A binder for this site had to reconcile two kinds of chemistry. Exposed leucine, isoleucine, proline and phenylalanine side chains offered greasy surfaces to cover, but among them lay glutamate, arginine and histidine, polar groups that are costly to bury without a partner. The target was a RelE/ParE family toxin from a type II toxin-antitoxin system of Serratia, and the binder was a 122-residue nanobody.

Target sequence: MGFIANDNPLAARKMKLLIMEAVIPAARHPRLFRRGRVDGTHEIPLHPNYLLVYQVLETHIRVLRVLHACRQYP

Starting nanobody: QVQLQESGGGSVQPGGSLTLSCAASGYPFSDLTMGWFRQAPGKENEGVAAIFALSGLTTYADSVKGRFTISRDNAKDTVYLRMNSLKPEDTAIYYCASLVTDYERGIGYDYWGQGTQVTVSS

Folding the sequences together gives this model.
Amino acid sequence: MGFIANDNPLAARKMKLLIMEAVIPAARHPRLFRRGRVDGTHEIPLHPNYLLVYQVLETHIRVLRVLHACRQYP
Amino acid sequence: QVQLQESGGGSVQPGGSLTLSCAASGYPFSDLTMGWFRQAPGKENEGVAAIFALSGLTTYADSVKGRFTISRDNAKDTVYLRMNSLKPEDTAIYYCASLVTDYERGIGYDYWGQGTQVTVSS
């Protein structure tokens, strides 16, 4: 995911670190974070305005998307 | 090598409050993502709350949201769990945990305290 890197490489690096900060504990403790709207998904705050949505699978997690925190999603 | 020591556990009546503390040492505290986990008798360990080192954001299990608050004091190398409106279902051993993240390799190393008992009964 490099959307931010095209316009602001420093902001993209910060977002990557925030994503990794969230993903690593999620992978170790998949059900710690609140359930998402879609069954089988969870949400992690990355920033006041952004959420990470991931899915819990048998042996790992799968990151689905990063959303703006105010947006609705299915 | 992170060392963690919980304190503040005890017995309270339903509706009561407790605050747990966890003192950390052996690693720069401001770099640690901190969490609280609990294990009730006969149940699996579950996450309760976490506070992220880099973002400073918090997250909670659905079962405790609105009742529990995690916070940290980087000057005292301590993380707290303030527990209000306690229920018998909150009875468990509560563990402080920390995460050291190797961002280059994309892996984490968990460190755990010894646990502190919280009992909610009349």

Nothing here was measured at the bench: every structure and outcome was a computed prediction. Residues are numbered sequentially along each chain, not by an antibody scheme.

At the start, the nanobody's CDR2 loop reached from the target's helix at Leu17, Leu18 and Glu21 across to Phe33 and the strand from Ile44 to His47. CDR3 lay along the same helix and met Arg28 and His29. Each variant was built on the baseline, meaning the best design so far, and compared with it.

## Phe52Ser and Gly108Arg

The binder's Phe52, in CDR2, packed against the target's Glu21, Phe33 and Ile44, while Gly108, in CDR3, only grazed Ile24 and Arg28. Following Phe52Ser and Gly108Arg, the target was predicted to be bound far worse than by the baseline. No reliable pose emerged. Losing a large hydrophobic ring or bringing a positive charge near Arg28 could each have been responsible.

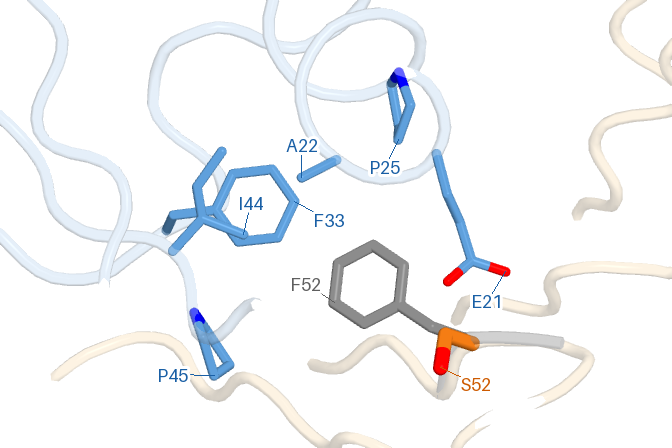
Phe52Ser, laid onto the earlier design's pose near the target's Glu21, Phe33 and Ile44, with the old side chain gray, the new one orange and target residues blue. Each close-up shows one of several predicted models, with close polar atoms joined by dashes; some don't hold up in repeat predictions, and the text doesn't count them.

## Ser55Gly and Thr59Tyr

In CDR2, Ser55 made a backbone hydrogen bond to the target's Glu21, and Thr59 rested on Phe33 and Pro45. The Ser55Gly, Thr59Tyr variant performed far worse than the baseline in the prediction. It could not be placed with confidence. Glycine may have loosened the loop, or tyrosine may have been too bulky.

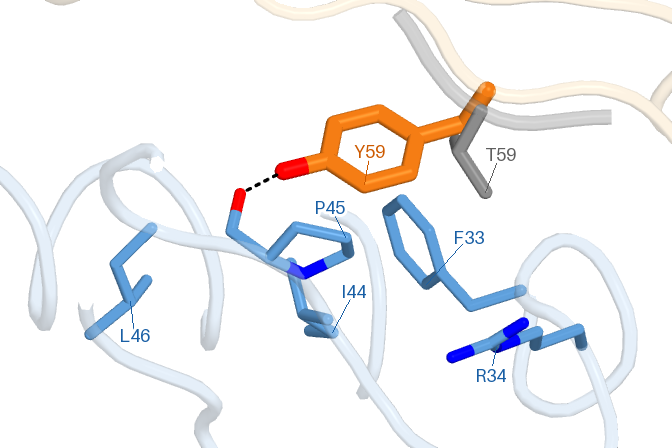
Thr59Tyr beside the target's Phe33, Arg34 and Pro45.

## Leu99Phe and Asp110Glu

In CDR3, Leu99 lay on the target's Pro25, while Asp110 packed and formed a salt bridge with Arg28 and hydrogen-bonded to His29. Per the model, Leu99Phe with Asp110Glu probably enhanced recognition of the target, and the pair entered the baseline.

Phe99 covered both Pro25 and His29. Glu110 kept the salt bridge and hydrogen bond, and now packed on His29 in place of Arg28. Elsewhere, the binder's Thr33 gained a hydrogen bond to Glu21, Phe37 reached Leu32, and Asp62 paired with Arg34. A broader ring and a longer acid plausibly fitted this end of the helix better, though their contributions could not be separated.

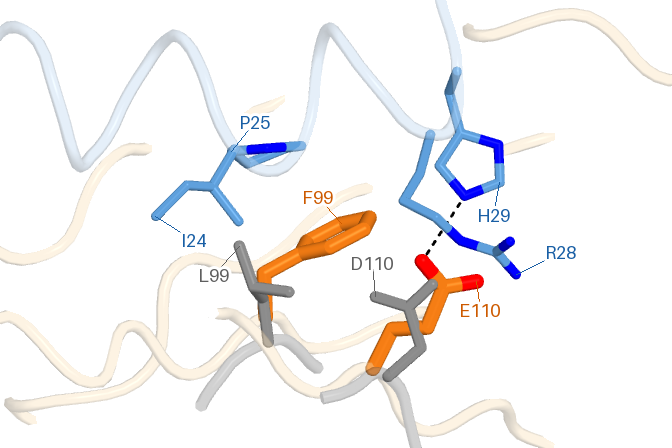
Leu99Phe and Asp110Glu with the target's Ile24, Pro25, Arg28 and His29.

## Phe52Met

Phe52Met replaced the ring lying against the target's Glu21, Phe33 and Ile44 with a flexible chain. Predicted affinity stood about level with the baseline's, and the mutation was not kept. Met52 held Glu21 and Phe33 but missed Ile44. The binder's Ala50 picked up Leu32, while its Thr59 left Pro45 and Asp62 left Arg34. Methionine was apparently long and greasy enough to stand in for the ring.

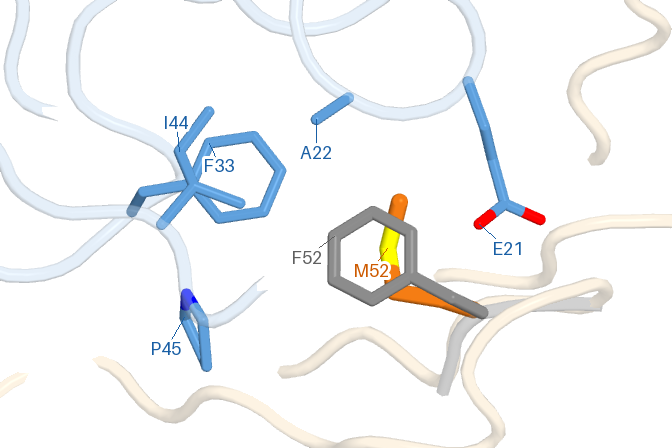
Phe52Met among the target's Glu21, Phe33 and Ile44.

## Thr33Ile and Phe52Leu

The binder's Thr33, in CDR1, hydrogen-bonded to the target's Glu21, which Phe52 also touched along with Phe33 and Ile44. With Thr33Ile and Phe52Leu, the modelled complex seemed far more loosely bound. Its geometry was too uncertain to read contacts from. Isoleucine has no hydroxyl to offer Glu21, and leucine fills less space than phenylalanine, so either could have mattered.

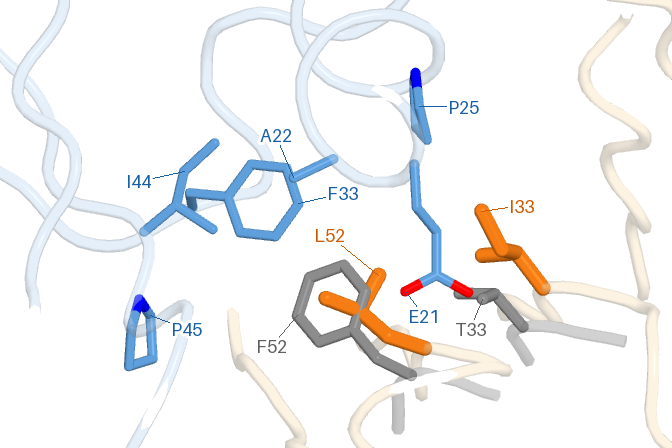
Thr33Ile and Phe52Leu near the target's Glu21, Pro25, Phe33 and Ile44.

## Gly108Met

The binder's Gly108 barely brushed the target's Ile24. Carrying Gly108Met, the binder formed an interaction predicted to be weaker than the baseline's. Met108 packed on Ile24, Pro25 and Arg28, but Phe99 lost Pro25 and the Asp62 salt bridge to Arg34 disappeared. The new side chain seemed to compete for surface that was already covered.

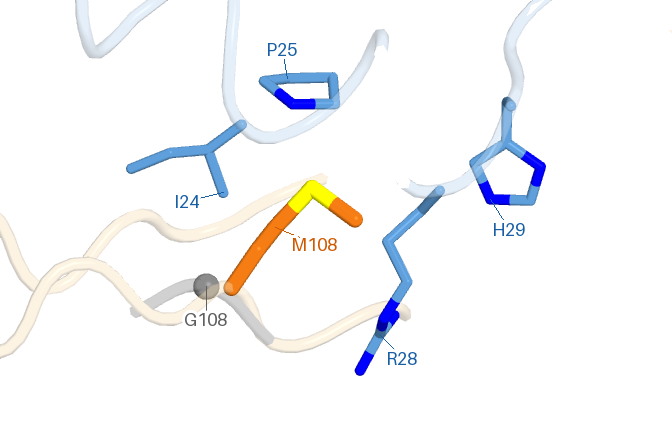
Gly108Met against the target's Ile24, Pro25 and Arg28.

## Leu57Phe and Phe99Tyr

Leu57, in CDR2, lay along the target's Pro45, Leu46 and His47, and Phe99 covered Pro25 and His29. Following Leu57Phe and Phe99Tyr, the target was expected to be bound worse than by the baseline. Phe57 exchanged Leu46 for Pro48, and Tyr99 kept its packing while adding a hydrogen bond to His29. Thr59 lost Pro45, and Asp62 lost Arg34. The larger ring at 57 may have shifted CDR2, although neither mutation was tested alone.

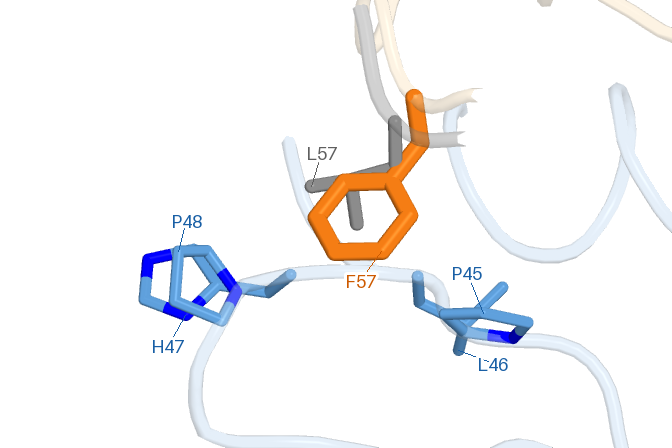
Leu57Phe along the target's Pro45, Leu46, His47 and Pro48.

## Phe52Ile

Phe52Ile put a branched aliphatic residue where the ring met the target's Glu21, Phe33 and Ile44. This variant was predicted to perform worse than the baseline. Like methionine, Ile52 kept Glu21 and Phe33 while Thr59 slipped off Pro45, but here Ser55 also lost its backbone bond to Glu21. Branching next to the backbone may have disturbed the loop in a way that methionine did not.

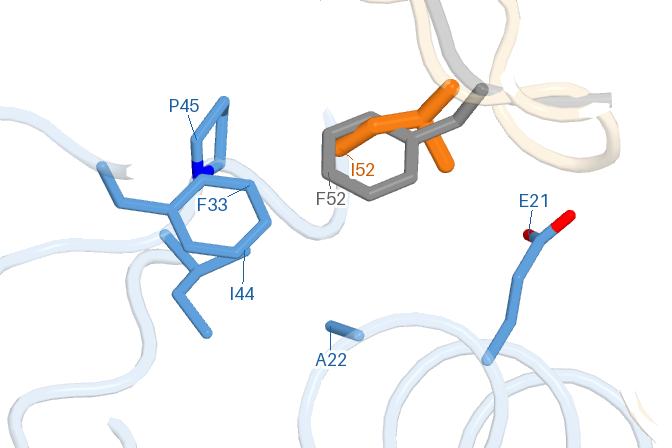
Phe52Ile facing the target's Glu21, Phe33 and Ile44.

## Ile107Leu

Ile107, in CDR3, made only glancing contact with the target's Ile24. Per the model, Ile107Leu probably left recognition intact, and the baseline stayed as it was. Leu107 touched Ile24 just as lightly, suggesting that branching mattered little at this edge of the interface.

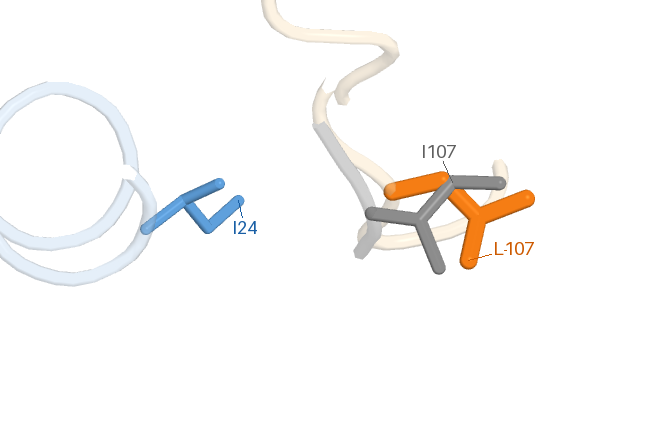
Ile107Leu near the target's Ile24.

## Tyr103Trp

Tyr103, in CDR3, packed on the target's helix at Leu17, Met20 and Glu21. Predicted affinity after Tyr103Trp fell below that of the baseline. Trp103 touched the same residues, so the contacts did not explain the decline.

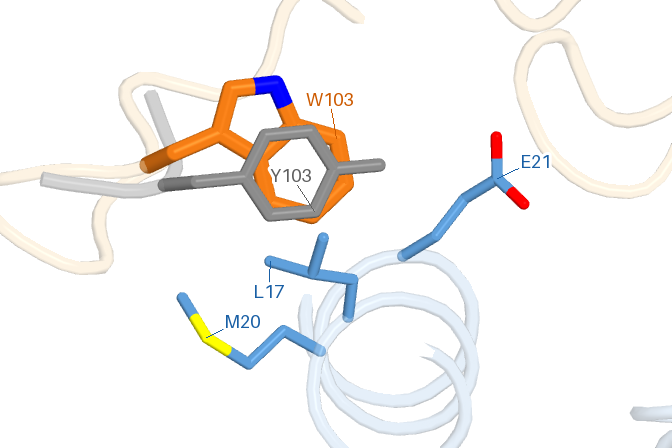
Tyr103Trp over the target's Leu17, Met20 and Glu21.

## Ser55Ile and Thr59Arg

The binder's Ser55 bonded to the target's Glu21 through its backbone, and Thr59 packed on Phe33 and Pro45. With Ser55Ile and Thr59Arg, the modelled complex seemed more loosely bound than the baseline. No dependable pose was found. Arginine would have put a long, positive side chain on a hydrophobic patch near the target's Arg34, but isoleucine could also have contributed.

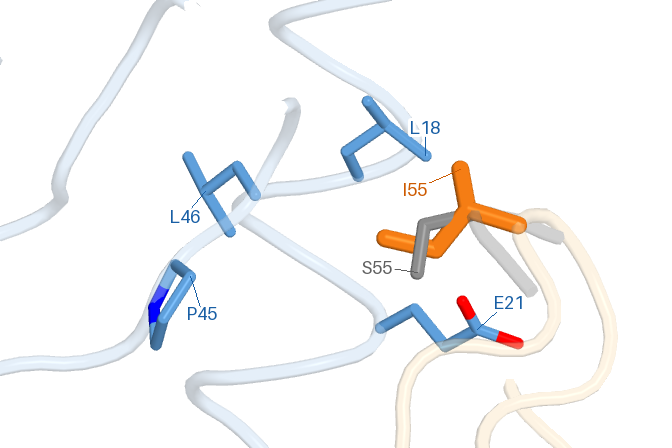
Ser55Ile near the target's Leu18, Glu21 and Leu46.

## Asp31Glu

The binder's Asp31, in CDR1, had no steady contact with the target. Carrying Asp31Glu, the binder formed a predicted interaction that roughly matched the baseline's, and the mutation was set aside. Glu31 found no lasting partner either, which probably explained the indifference.

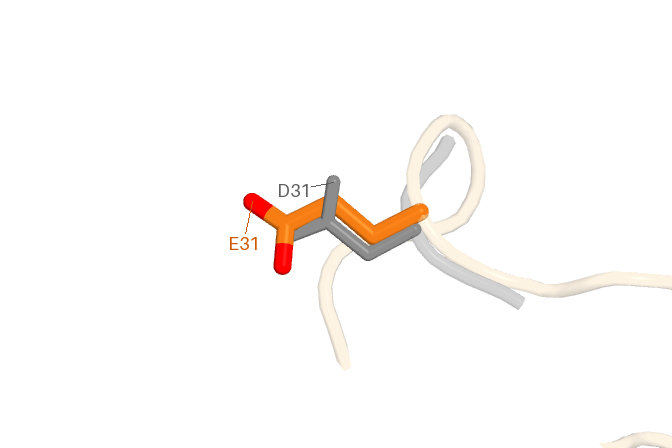
Asp31Glu, with no target residue close enough to be drawn.

## Phe52His

Phe52His placed a smaller, polar ring where phenylalanine touched the target's Glu21, Phe33 and Ile44. The target was then predicted to be bound worse than by the baseline. His52 retained only Phe33, and Asp62 lost its salt bridge to Arg34. Since methionine had been tolerated, hydrophobic reach appeared to matter more here than aromaticity.

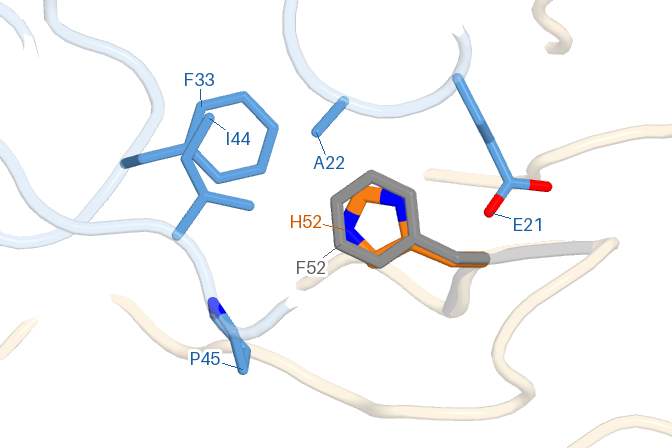
Phe52His amid the target's Glu21, Phe33 and Ile44.

## Tyr103His

The binder's Tyr103 spanned the target's Leu17, Met20 and Glu21. The Tyr103His variant was computed to perform worse than the baseline. His103 kept Leu17 and Met20 but not Glu21, and although Thr101 gained Ile24, Asp62 parted from Arg34. With a larger and a smaller ring both disfavored, tyrosine seemed well sized for this face of the helix.

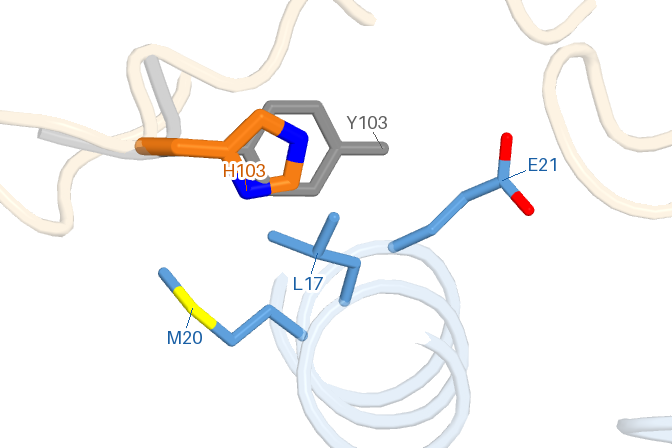
Tyr103His beside the target's Leu17, Met20 and Glu21.

## Thr59Ile

The binder's Thr59 sat against the target's Phe33 and Pro45. Per the model, Thr59Ile probably impaired recognition. Ile59 kept both contacts, the binder's framework Glu44 gained a salt bridge to the target's Arg31, and Tyr103 lost Glu21. These distant changes gave no clear explanation, though threonine's small size or its hydroxyl may have suited the spot.

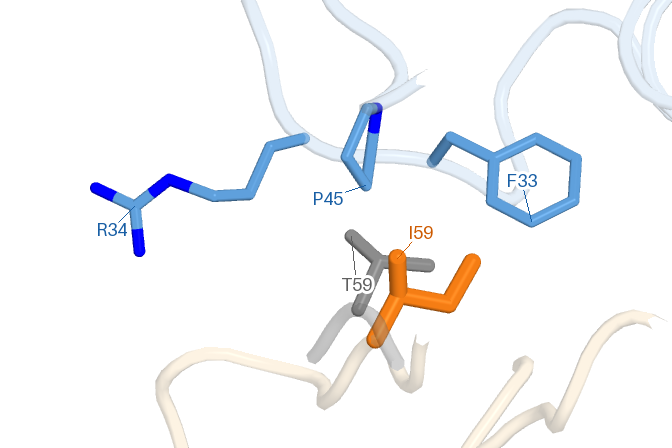
Thr59Ile next to the target's Phe33, Arg34 and Pro45.

## Gly108Gln

Gly108Gln added a polar side chain where the binder only skimmed the target's Ile24. Computed affinity stood below that of the baseline. Gln108 packed on Ile24 and Pro25, but Glu110 stopped packing on His29, Tyr103 left Glu21, and Asp62 left Arg34. As with methionine, local gains came with losses elsewhere, suggesting that CDR3 sat best with no side chain here.

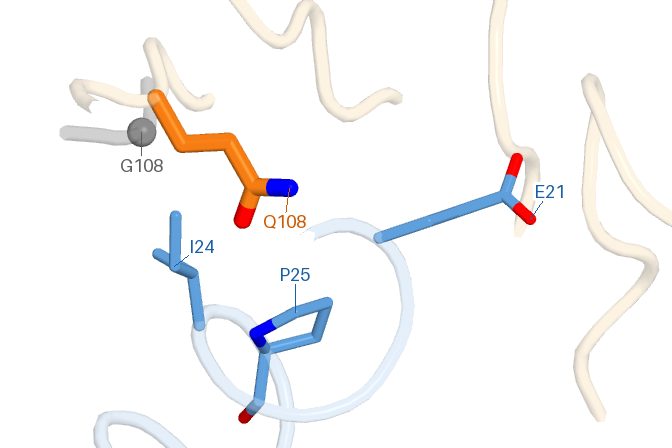
Gly108Gln by the target's Glu21, Ile24 and Pro25.

## Ala50Thr

Ala50, at the start of CDR2, scarcely reached the target's Phe33. With Ala50Thr, the modelled complex seemed more tightly bound, and this variant became the baseline. Thr50 packed against Phe33, although Tyr103 lost its contact with Glu21. A modest increase in size probably filled a gap beside the target's ring.

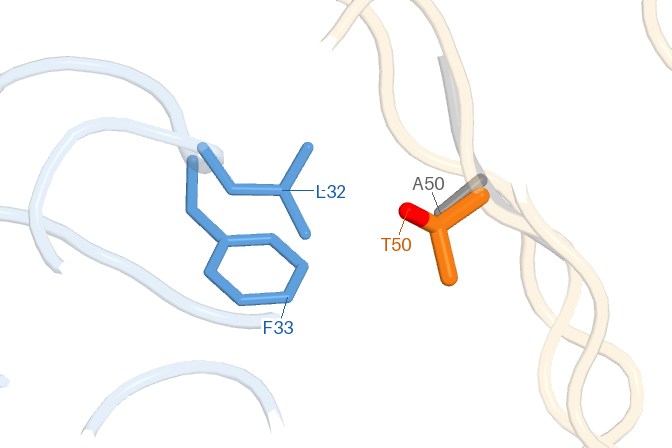
Ala50Thr beside the target's Leu32 and Phe33.

## Ser55Ile and Glu110Gly

Ser55 still made its backbone bond to the target's Glu21, while Glu110 now packed on Arg28 and His29 and hydrogen-bonded to His29. Carrying Ser55Ile and Glu110Gly, the binder formed an interaction predicted to be far weaker than the baseline's.

Ile55 preserved the backbone bond and packed on Leu18 and Leu46, while Leu57 lost Leu46. Gly110 made no steady contact. Removing the acid beside Arg28 and His29 was a likely cause, but Ser55Ile had appeared in another weakened variant and could not be cleared.

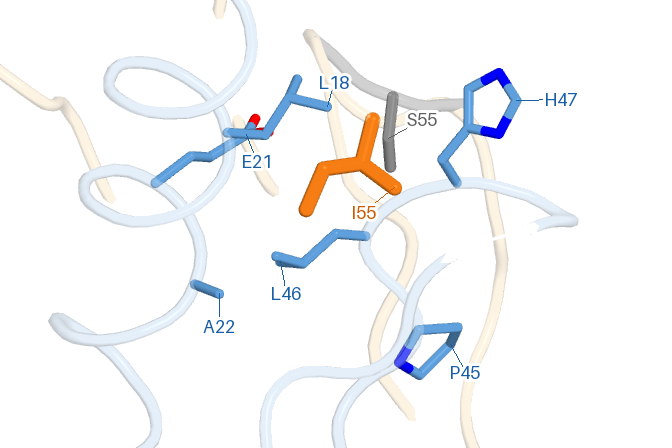
Ser55Ile among the target's Leu18, Glu21, Pro45 and Leu46.

## Thr58Pro

Thr58, in CDR2, only brushed the target's Pro45. Following Thr58Pro, the target was predicted to be bound better than by the baseline, and the mutation was kept. Pro58 had just as little contact, but Thr50 now reached Leu32. The benefit was probably indirect: proline restricts the backbone and may have steadied the segment carrying Leu57 and Thr59.

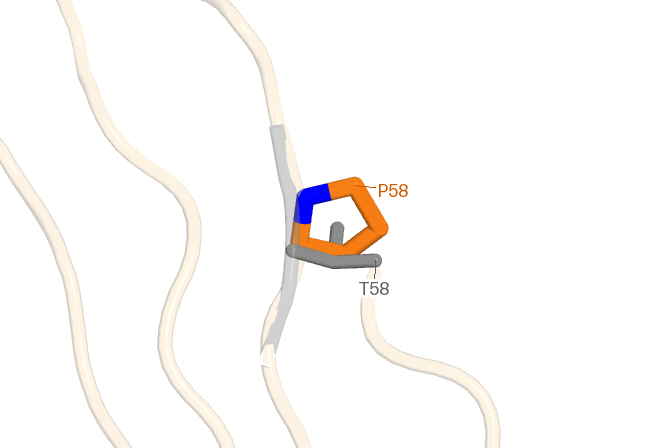
Thr58Pro, with no target residue near enough to be shown.

## What the target asked of a binder

The best design combined Ala50Thr, Thr58Pro, Leu99Phe and Asp110Glu. It was predicted to bind far better than the starting nanobody, and its interface was modelled with confidence.

Final nanobody: QVQLQESGGGSVQPGGSLTLSCAASGYPFSDLTMGWFRQAPGKENEGVATIFALSGLPTYADSVKGRFTISRDNAKDTVYLRMNSLKPEDTAIYYCASFVTDYERGIGYEYWGQGTQVTVSS

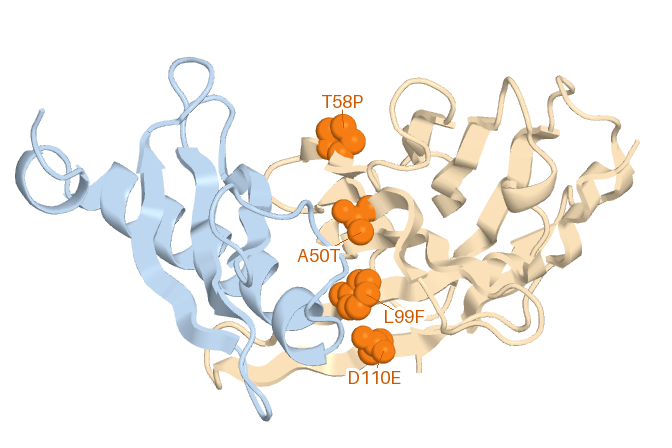
The whole final complex, with the target pale blue, the binder pale orange and the side chains that differ from the start as orange spheres.

The predictions favored surrounding the target's Glu21 with hydrogen bonds, from the binder's Thr33 and the backbone of Ala53, Leu54 and Ser55. Beside these, position 52 needed a long or broad hydrophobic side chain, phenylalanine or methionine, against the target's Phe33. Compact threonines at 50 and 59 suited the patch formed by Leu32, Phe33 and Pro45, with Leu57 along the target's strand and proline at 58.

On the helix, the favored arrangement had the binder's Leu54 and Tyr103 covering Leu17, Leu18 and Met20, and Phe99 bridging Pro25 and His29. Glutamate at 110 met Arg28 and His29, while the framework's Phe37 and Trp112 also packed on His29. Binder positions 31 and 107 tolerated conservative swaps.

The predictions argued against isoleucine or histidine at 52, resizing the ring at 103, enlarging Thr59 and adding a side chain at 108. Paired mutations also cautioned, less conclusively, against removing the polar groups at 33 and 110 or replacing Ser55. Extra contacts were no guarantee of improvement, and small changes that fitted the existing pose generally fared better than added bulk.